# Tuning an antibody against ribosomal protein bL21

The target is large ribosomal subunit protein bL21.

Target sequence: MKKAVIVSGGHQFIVSEKETLKVDLVGDKKTLKFEPLMIIDGDNVKVGTPVVKDAVVEAKVIEESVKDDKVTSIRYKAKKRVNKKRGHRQQHSVIQITKIG

Starting antibody Fv, numbered sequentially along each chain: VH: QVQLVQSGAEVKKPGASVKVSCKASGYTLTNHNLHWVRQAPGQGLEWMGRISPYDGDAKYAPRLQDRVTMTRDTSTSTVYMELSSLRSEDTAVYYCARLLRELPQYWGQGTTVTVSS VL: DVVMTQSPLSLPVTLGQPASISCKSSQSLEYSKGYVFLNWFQQRPGQSPRRLIYEMTNRDSGVPDRFSGSGSGTDFTLKISRVEAEDVGVYYCMQDYYRPDTFGQGTRLEIK

The two are predicted to dock like this:
Amino acid sequence: MKKAVIVSGGHQFIVSEKETLKVDLVGDKKTLKFEPLMIIDGDNVKVGTPVVKDAVVEAKVIEESVKDDKVTSIRYKAKKRVNKKRGHRQQHSVIQITKIG
Amino acid sequence: QVQLVQSGAEVKKPGASVKVSCKASGYTLTNHNLHWVRQAPGQGLEWMGRISPYDGDAKYAPRLQDRVTMTRDTSTSTVYMELSSLRSEDTAVYYCARLLRELPQYWGQGTTVTVSS
Amino acid sequence: DVVMTQSPLSLPVTLGQPASISCKSSQSLEYSKGYVFLNWFQQRPGQSPRRLIYEMTNRDSGVPDRFSGSGSGTDFTLKISRVEAEDVGVYYCMQDYYRPDTFGQGTRLEIK
């Protein structure tokens, strides 16, 4: 299964096609393109310097802006200190990966 | 349960302005964009624009952008659409709607605006 | 603006029979293979619009499975396998790929 590493809002994500993920707000956009840092295709790994040239990760924006009301935002905060939590009122976009390649 | 409740019907003269309100309940207003769509008598639907209630950012249909303004008041969970320099062609039912691509949508009940001389 | 053209504009149908509505867009609505930004709405008499189908083929929650959508990047079809009395109303296709979002002119479905 092909995977990629992308950056959105200063955070890195390992993604696969059709995967849905929460990212920092992307604005009034319907589709997104990312230049991946890495492409993982079985035993074949392409590592970018800093991005993998001629590769693109495409996504569609499912929800432009939603707020996570659950305390799931504290899921990995034990490592820190922070923030927030940060962020328990933080808004995010929901995107789905449509293509890696 | 999500509800969008709009202000009542309005009758206006050409050249005036109208401001329609849309009060959200059953969710936090700032979580989702709201759209405005209108429907002239006997005609189809026309998208007018949308507002992000989080920061007040709005995008308008180019045909209306010189006459439409969308605002919000987060303390009352309300968005507003104001259309200026009204013409008889602006006679329509005006809807606010929470238009999510892959989740259930919600529509207000509509506000009839009649522009007549 | 992307022009959405529906046919027919008026569709009288006998109860229990199938109905089919065509919609064409002036530009392709396909973003990635299998992802098409085409929606179908129903507006019953005196009611606000209601989305039936999103992304060409996906039924919204609570929409009966007698409604189905199909098509390509520019040619789309809404089918109702067996028309019921509650299906009376106007049906609109709508694209949300390009700003501004645009609707077709509507197809009035009536029971004859």

All structures and binding outcomes here are computed predictions, not measurements.

## Trial 1: light-chain Glu55Asp + Tyr97Trp

These replacements shorten an acid in CDR-L2 and enlarge an aromatic residue in CDR-L3. The old contacts are unknown, because the starting antibody cannot be placed reliably on the target. What happens to predicted binding is that it goes down, so the start is retained. The variant's placement is also uncertain, leaving no contacts to explain why.

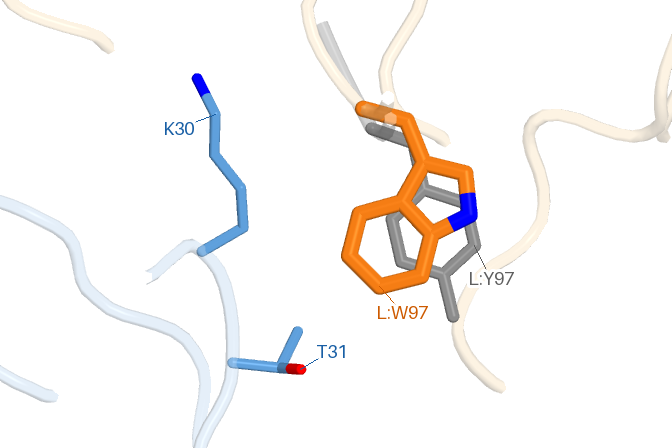
Light-chain Tyr97Trp near target Lys30 and Thr31, with the old side chain gray, the new one orange and target residues blue. Each close-up shows one of several predicted models, with close polar atoms joined by dashes; the text counts only contacts that most of the models share.

## Trial 2: light-chain Tyr97Leu

The same tyrosine, its contacts still unknown, becomes a smaller, nonaromatic leucine. This is predicted to make the antibody bind far better, and it becomes the best design so far. The complex now has a definite arrangement, in which light-chain Leu97 only grazes target Lys30 and Thr31. The benefit may come from removing an awkwardly bulky ring.

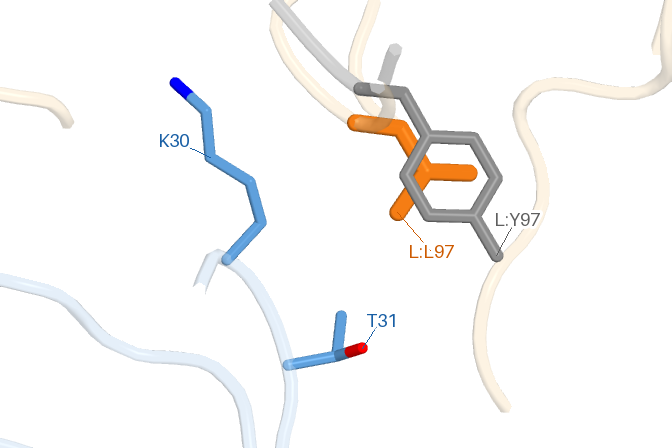
Light-chain Tyr97Leu beside target Lys30 and Thr31.

## Trial 3: heavy-chain Asn33Tyr + light-chain Tyr35Asn

Heavy-chain Asn33, in CDR-H1, hydrogen-bonds to target Glu64, while light-chain Tyr35, in CDR-L1, rests against target Lys60 and Thr98. Following the two replacements, the modelled complex shows impaired binding, and neither is kept.

The new tyrosine lies against target Glu64 and Ser65 without the hydrogen bond. The new asparagine hydrogen-bonds to target Lys60 and touches Thr98, and heavy-chain Tyr54 reaches target Lys67. Either replacement could be responsible for the decline.

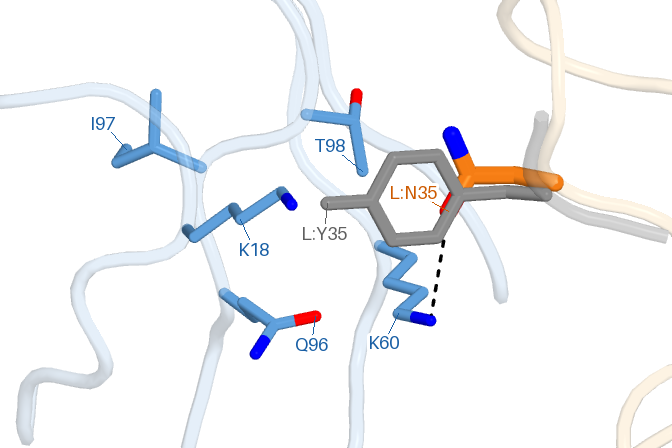
Light-chain Tyr35Asn with target residues including Lys60 and Thr98.

## Trial 4: heavy-chain Ser52His + light-chain Tyr35Leu

Heavy-chain Ser52, in CDR-H2, just brushes target Ser65, and light-chain Tyr35 lies against target Lys60 and Thr98. With histidine and leucine in their places, predicted binding comes out far weaker than for the best design so far. The discarded variant has no reliable placement, and this trial alone cannot separate the two effects.

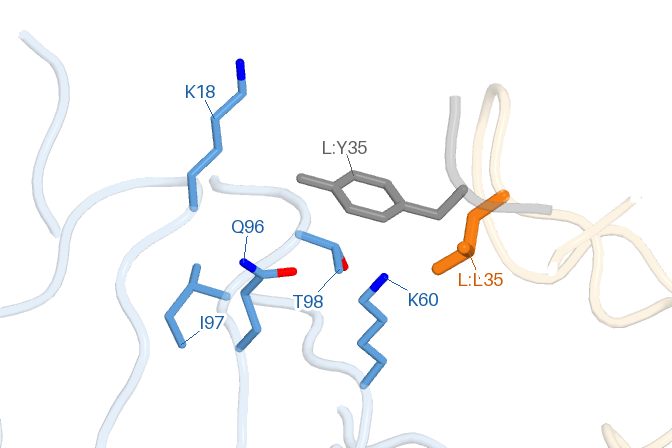
Light-chain Tyr35Leu near target Lys60, Gln96 and Thr98.

## Trial 5: light-chain Tyr35Leu

Now only the ring against target Lys60 and Thr98 is replaced. Predicted binding goes down sharply, so the tyrosine stays. Placement is again uncertain, showing that leucine is enough to unsettle the model without the histidine. A branched aliphatic group is probably a poor substitute for the flat ring.

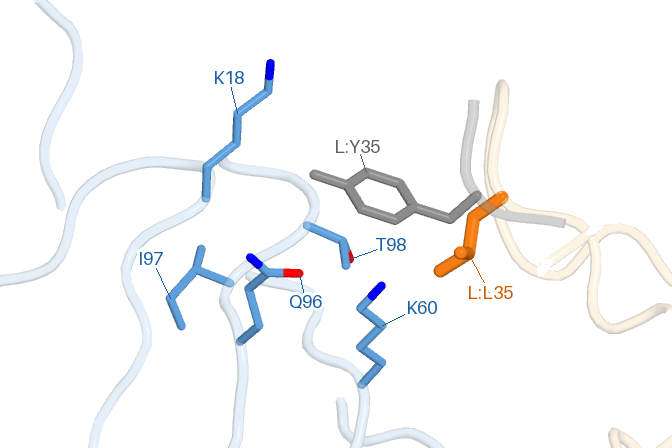
Light-chain Tyr35Leu with target Lys18, Lys60, Gln96, Ile97 and Thr98.

## Trial 6: heavy-chain Arg101Lys + light-chain Tyr31Trp

Heavy-chain Arg101, in CDR-H3, hydrogen-bonds to the backbone of target Lys30 and Val61, but sits near that lysine's positive charge. Light-chain Tyr31, in CDR-L1, touches target Thr31 and Glu58 and hydrogen-bonds to the backbone of target Leu32. The replacements are predicted to make the antibody bind better, and both are carried forward.

Heavy-chain Lys101 rests on target Ile62. Light-chain Trp31 spreads over target Thr31, Lys33, Glu58 and Thr98, hydrogen-bonding to Thr98 and the Ala59 backbone. Light-chain Phe37 also gains contact with target Thr31. Broader packing, reduced repulsion or both could explain the gain.

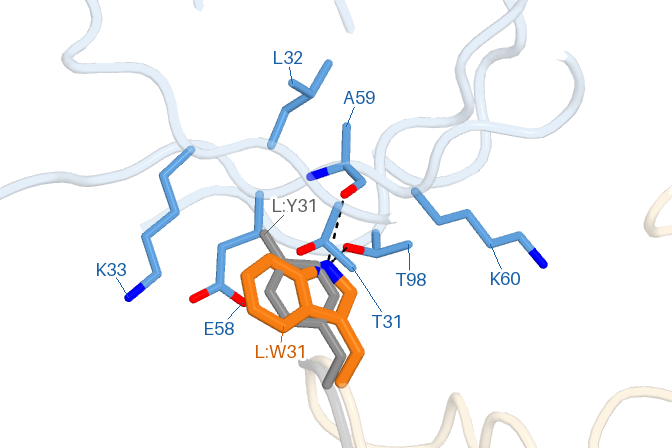
Light-chain Tyr31Trp among target Thr31, Lys33, Glu58, Ala59 and Thr98.

## Trial 7: heavy-chain Asn33Thr + light-chain Leu97Lys

Heavy-chain Asn33 hydrogen-bonds to target Glu64, and light-chain Leu97 skims target Lys30 and Thr31. Following these replacements, the complex shows poorer predicted binding, so both are dropped.

The threonine only brushes target Glu63 and Glu64, the lysine grazes target Lys30, and light-chain Phe37 loses contact with target Lys60. The missing hydrogen bond and the added positive charge near a target lysine are both plausible costs.

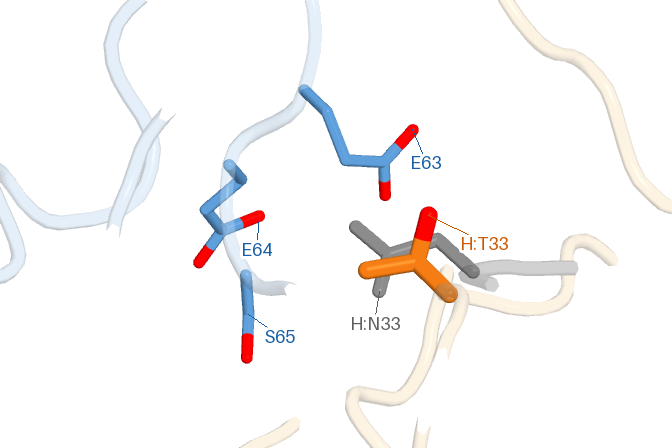
Heavy-chain Asn33Thr beside target Glu63, Glu64 and Ser65.

## Trial 8: light-chain Asp101Ala

Light-chain Asp101, in CDR-L3, forms a salt bridge with target Lys30. With alanine, computed binding comes out far weaker than for the best design so far, and the aspartate stays. The variant has no dependable position on the target, suggesting that the charge pair anchors the interface.

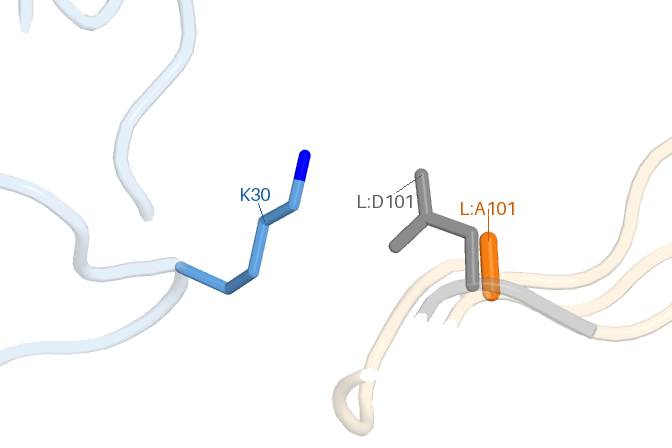
Light-chain Asp101Ala next to target Lys30.

## Trial 9: light-chain Tyr35Thr

A small, polar threonine replaces the ring against target Lys60 and Thr98. The effect on predicted binding is that it falls, and the replacement is set aside.

Threonine scarcely reaches either residue, and light-chain Phe37 also loses target Lys60, although heavy-chain His32 gains a hydrogen bond to target Glu63. A hydroxyl apparently cannot stand in for tyrosine's reach and surface.

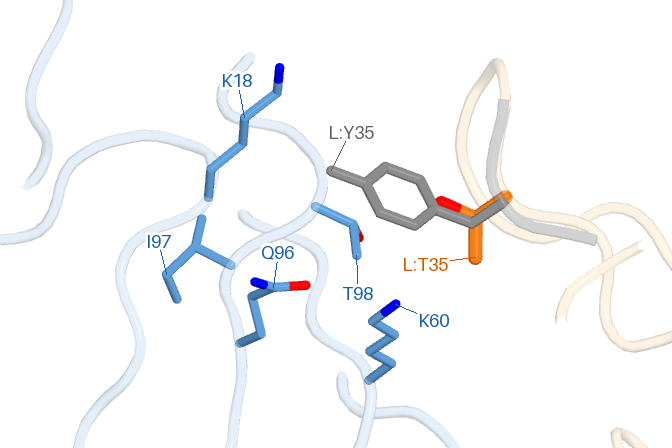
Light-chain Tyr35Thr near target Lys60 and Thr98.

## Trial 10: heavy-chain Arg50Asn

Heavy-chain Arg50, in CDR-H2, lies against target Asp28 and forms salt bridges with both it and target Glu64. Asparagine is predicted to make the antibody bind far worse and is not kept.

The shorter, neutral side chain makes only glancing contact with target Asp28. Losing the salt bridges likely outweighs any relief from heavy-chain Asp57 no longer sitting near the like-charged target Glu64.

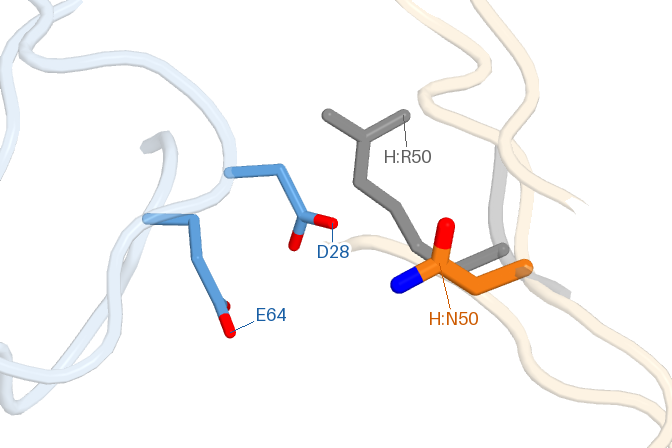
Heavy-chain Arg50Asn with target Asp28 and Glu64.

## Trial 11: heavy-chain Asn33Tyr

The asparagine that hydrogen-bonds to target Glu64 becomes tyrosine, this time alone. Following the replacement, the modelled complex shows impaired binding, so asparagine remains.

The ring leans on target Glu64 and Ser65. Light-chain Arg99 gains a salt bridge to that glutamate, and heavy-chain Asp57 no longer crowds it. These changes seem not to repay the lost hydrogen bond.

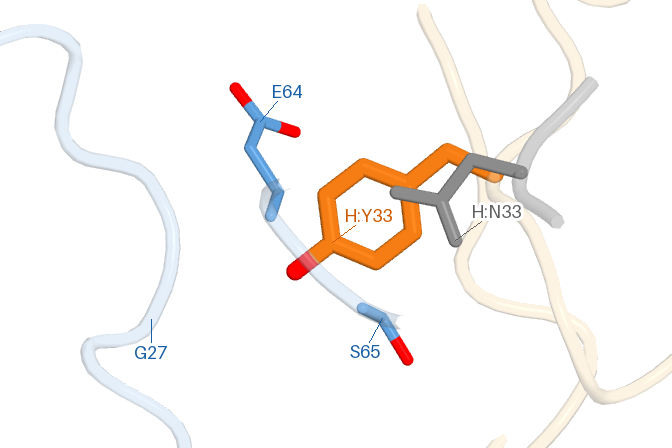
Heavy-chain Asn33Tyr near target Gly27, Glu64 and Ser65.

## Trial 12: heavy-chain Arg50Gly

This replacement removes the side chain bridging target Asp28 and Glu64. With glycine, predicted binding comes out far weaker than for the best design so far, which stays unchanged.

Glycine makes no consistent target contact. Target Glu64 pairs with light-chain Arg99 and is clear of heavy-chain Asp57, yet that apparently cannot replace one arginine holding both acids.

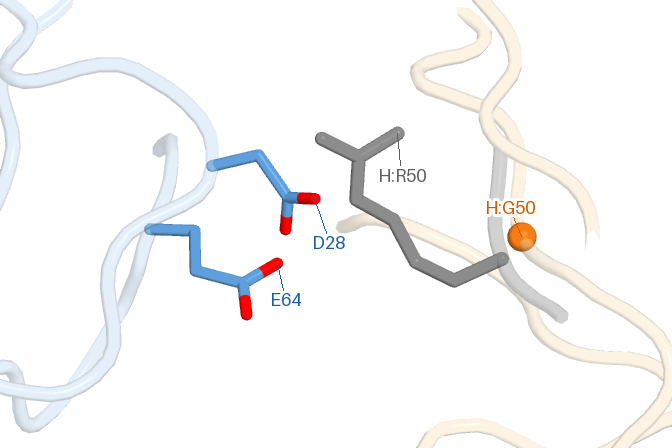
Heavy-chain Arg50Gly with target Asp28 and Glu64.

## Trial 13: heavy-chain Ser52Arg

The serine that just brushes target Ser65 becomes a long, positive arginine. What happens to predicted binding is that it goes up, giving a new best design so far.

Heavy-chain Arg52 forms a salt bridge with target Glu64 and lies against Ser65. Heavy-chain His32 gains a hydrogen bond to target Glu63, while heavy-chain Tyr54 and Leu100 meet target Leu25 and Glu63, respectively. Arginine probably complements this acidic patch and helps the neighbouring loops settle.

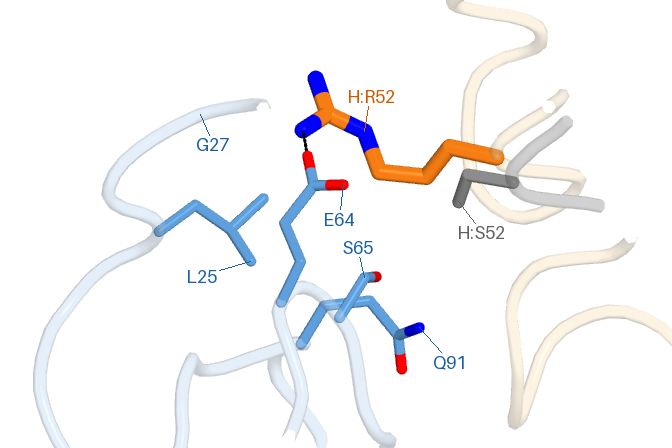
Heavy-chain Ser52Arg among target Leu25, Glu64, Ser65 and Gln91.

## Trial 14: light-chain Asp101Leu

Hydrophobic leucine replaces the aspartate paired with target Lys30. This is expected to make the antibody bind far worse, and it is rejected. As with alanine, no reliable arrangement emerges. Two neutral side chains of different sizes faring alike points to charge as the likely requirement.

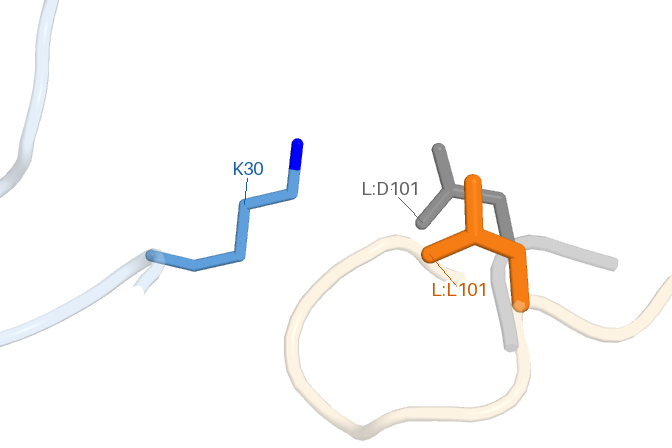
Light-chain Asp101Leu next to target Lys30.

## Trial 15: light-chain Arg99Trp

Light-chain Arg99, in CDR-L3, forms a salt bridge with target Asp28 and touches target Lys30 despite their like charges. Following replacement with tryptophan, the complex shows reduced predicted binding, so arginine stays.

Tryptophan contacts both target residues and hydrogen-bonds to the Asp28 backbone. Heavy-chain Lys59 gains a salt bridge to target Asp28, but heavy-chain Arg50 loses its hold there. Separating that acid from both arginines may be the cost.

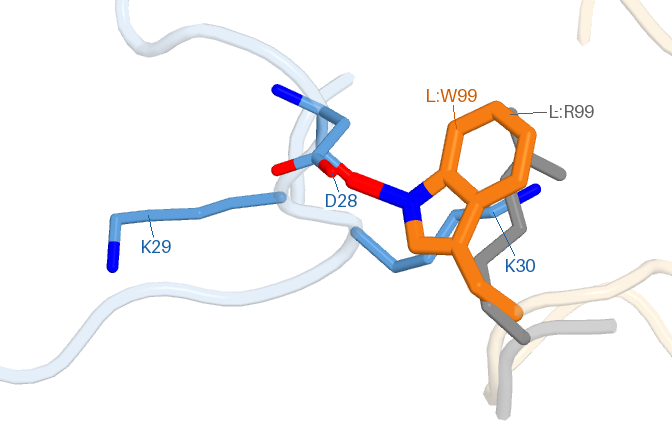
Light-chain Arg99Trp beside target Asp28, Lys29 and Lys30.

## Trial 16: light-chain Arg99Asn

The same arginine, contacting target Asp28 and Lys30, becomes a small amide. With asparagine, modelled binding comes out weaker than for the best design so far, and it is not adopted.

Asparagine hydrogen-bonds to target Lys30, but target Asp28 again loses its salt bridges to this position and to heavy-chain Arg50. That network seems to matter more than relieving the repulsion.

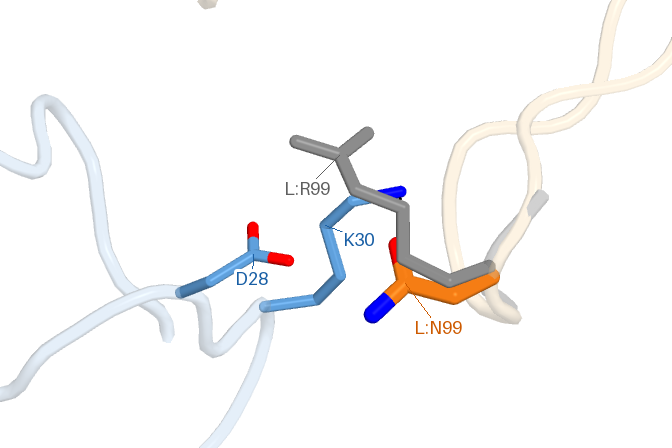
Light-chain Arg99Asn beside target Asp28 and Lys30.

## Heavy-chain Ser52Arg + Arg101Lys with light-chain Tyr31Trp + Tyr97Leu

The overall best design is the one from trial 13. It carries these four replacements, has a confidently modelled interface and is predicted to bind far better than the start.

Final sequence: VH: QVQLVQSGAEVKKPGASVKVSCKASGYTLTNHNLHWVRQAPGQGLEWMGRIRPYDGDAKYAPRLQDRVTMTRDTSTSTVYMELSSLRSEDTAVYYCARLLKELPQYWGQGTTVTVSS VL: DVVMTQSPLSLPVTLGQPASISCKSSQSLEWSKGYVFLNWFQQRPGQSPRRLIYEMTNRDSGVPDRFSGSGSGTDFTLKISRVEAEDVGVYYCMQDLYRPDTFGQGTRLEIK

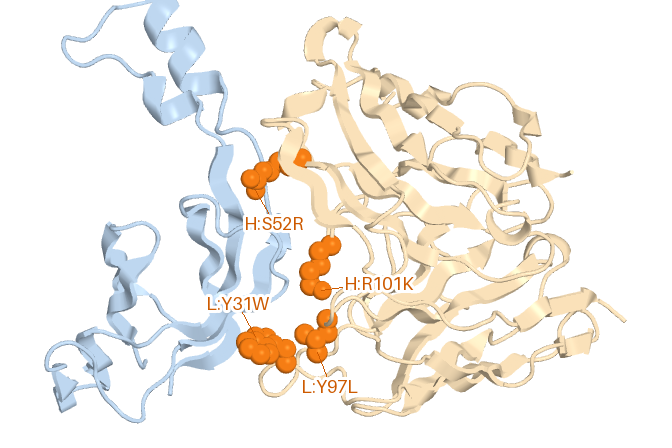
The whole final complex, with the target pale blue, the antibody pale orange and side chains that differ from the start as orange spheres.

## What bL21 wants from a binder

The predictions favor matched charges. Target Asp28 and Glu64 suit long, positive side chains: heavy-chain Arg50 reaches both, supported by heavy-chain Arg52 and light-chain Arg99. Target Lys30 needs an acidic partner, supplied by light-chain Asp101. At heavy-chain position 33, a hydrogen-bonding asparagine is preferred to tyrosine.

Along the target strands bearing Lys60 and Thr98, the predictions favor aromatic surface, most clearly light-chain Tyr35. Light-chain Trp31 covers the adjoining patch, though its benefit is seen only together with heavy-chain Lys101.

They argue against neutralizing heavy-chain Arg50 or light-chain Asp101 and Arg99, and against trading light-chain Tyr35 for a smaller side chain. Large rings do not suit every site, however: at light-chain position 97, they favor a leucine that hardly meets the target.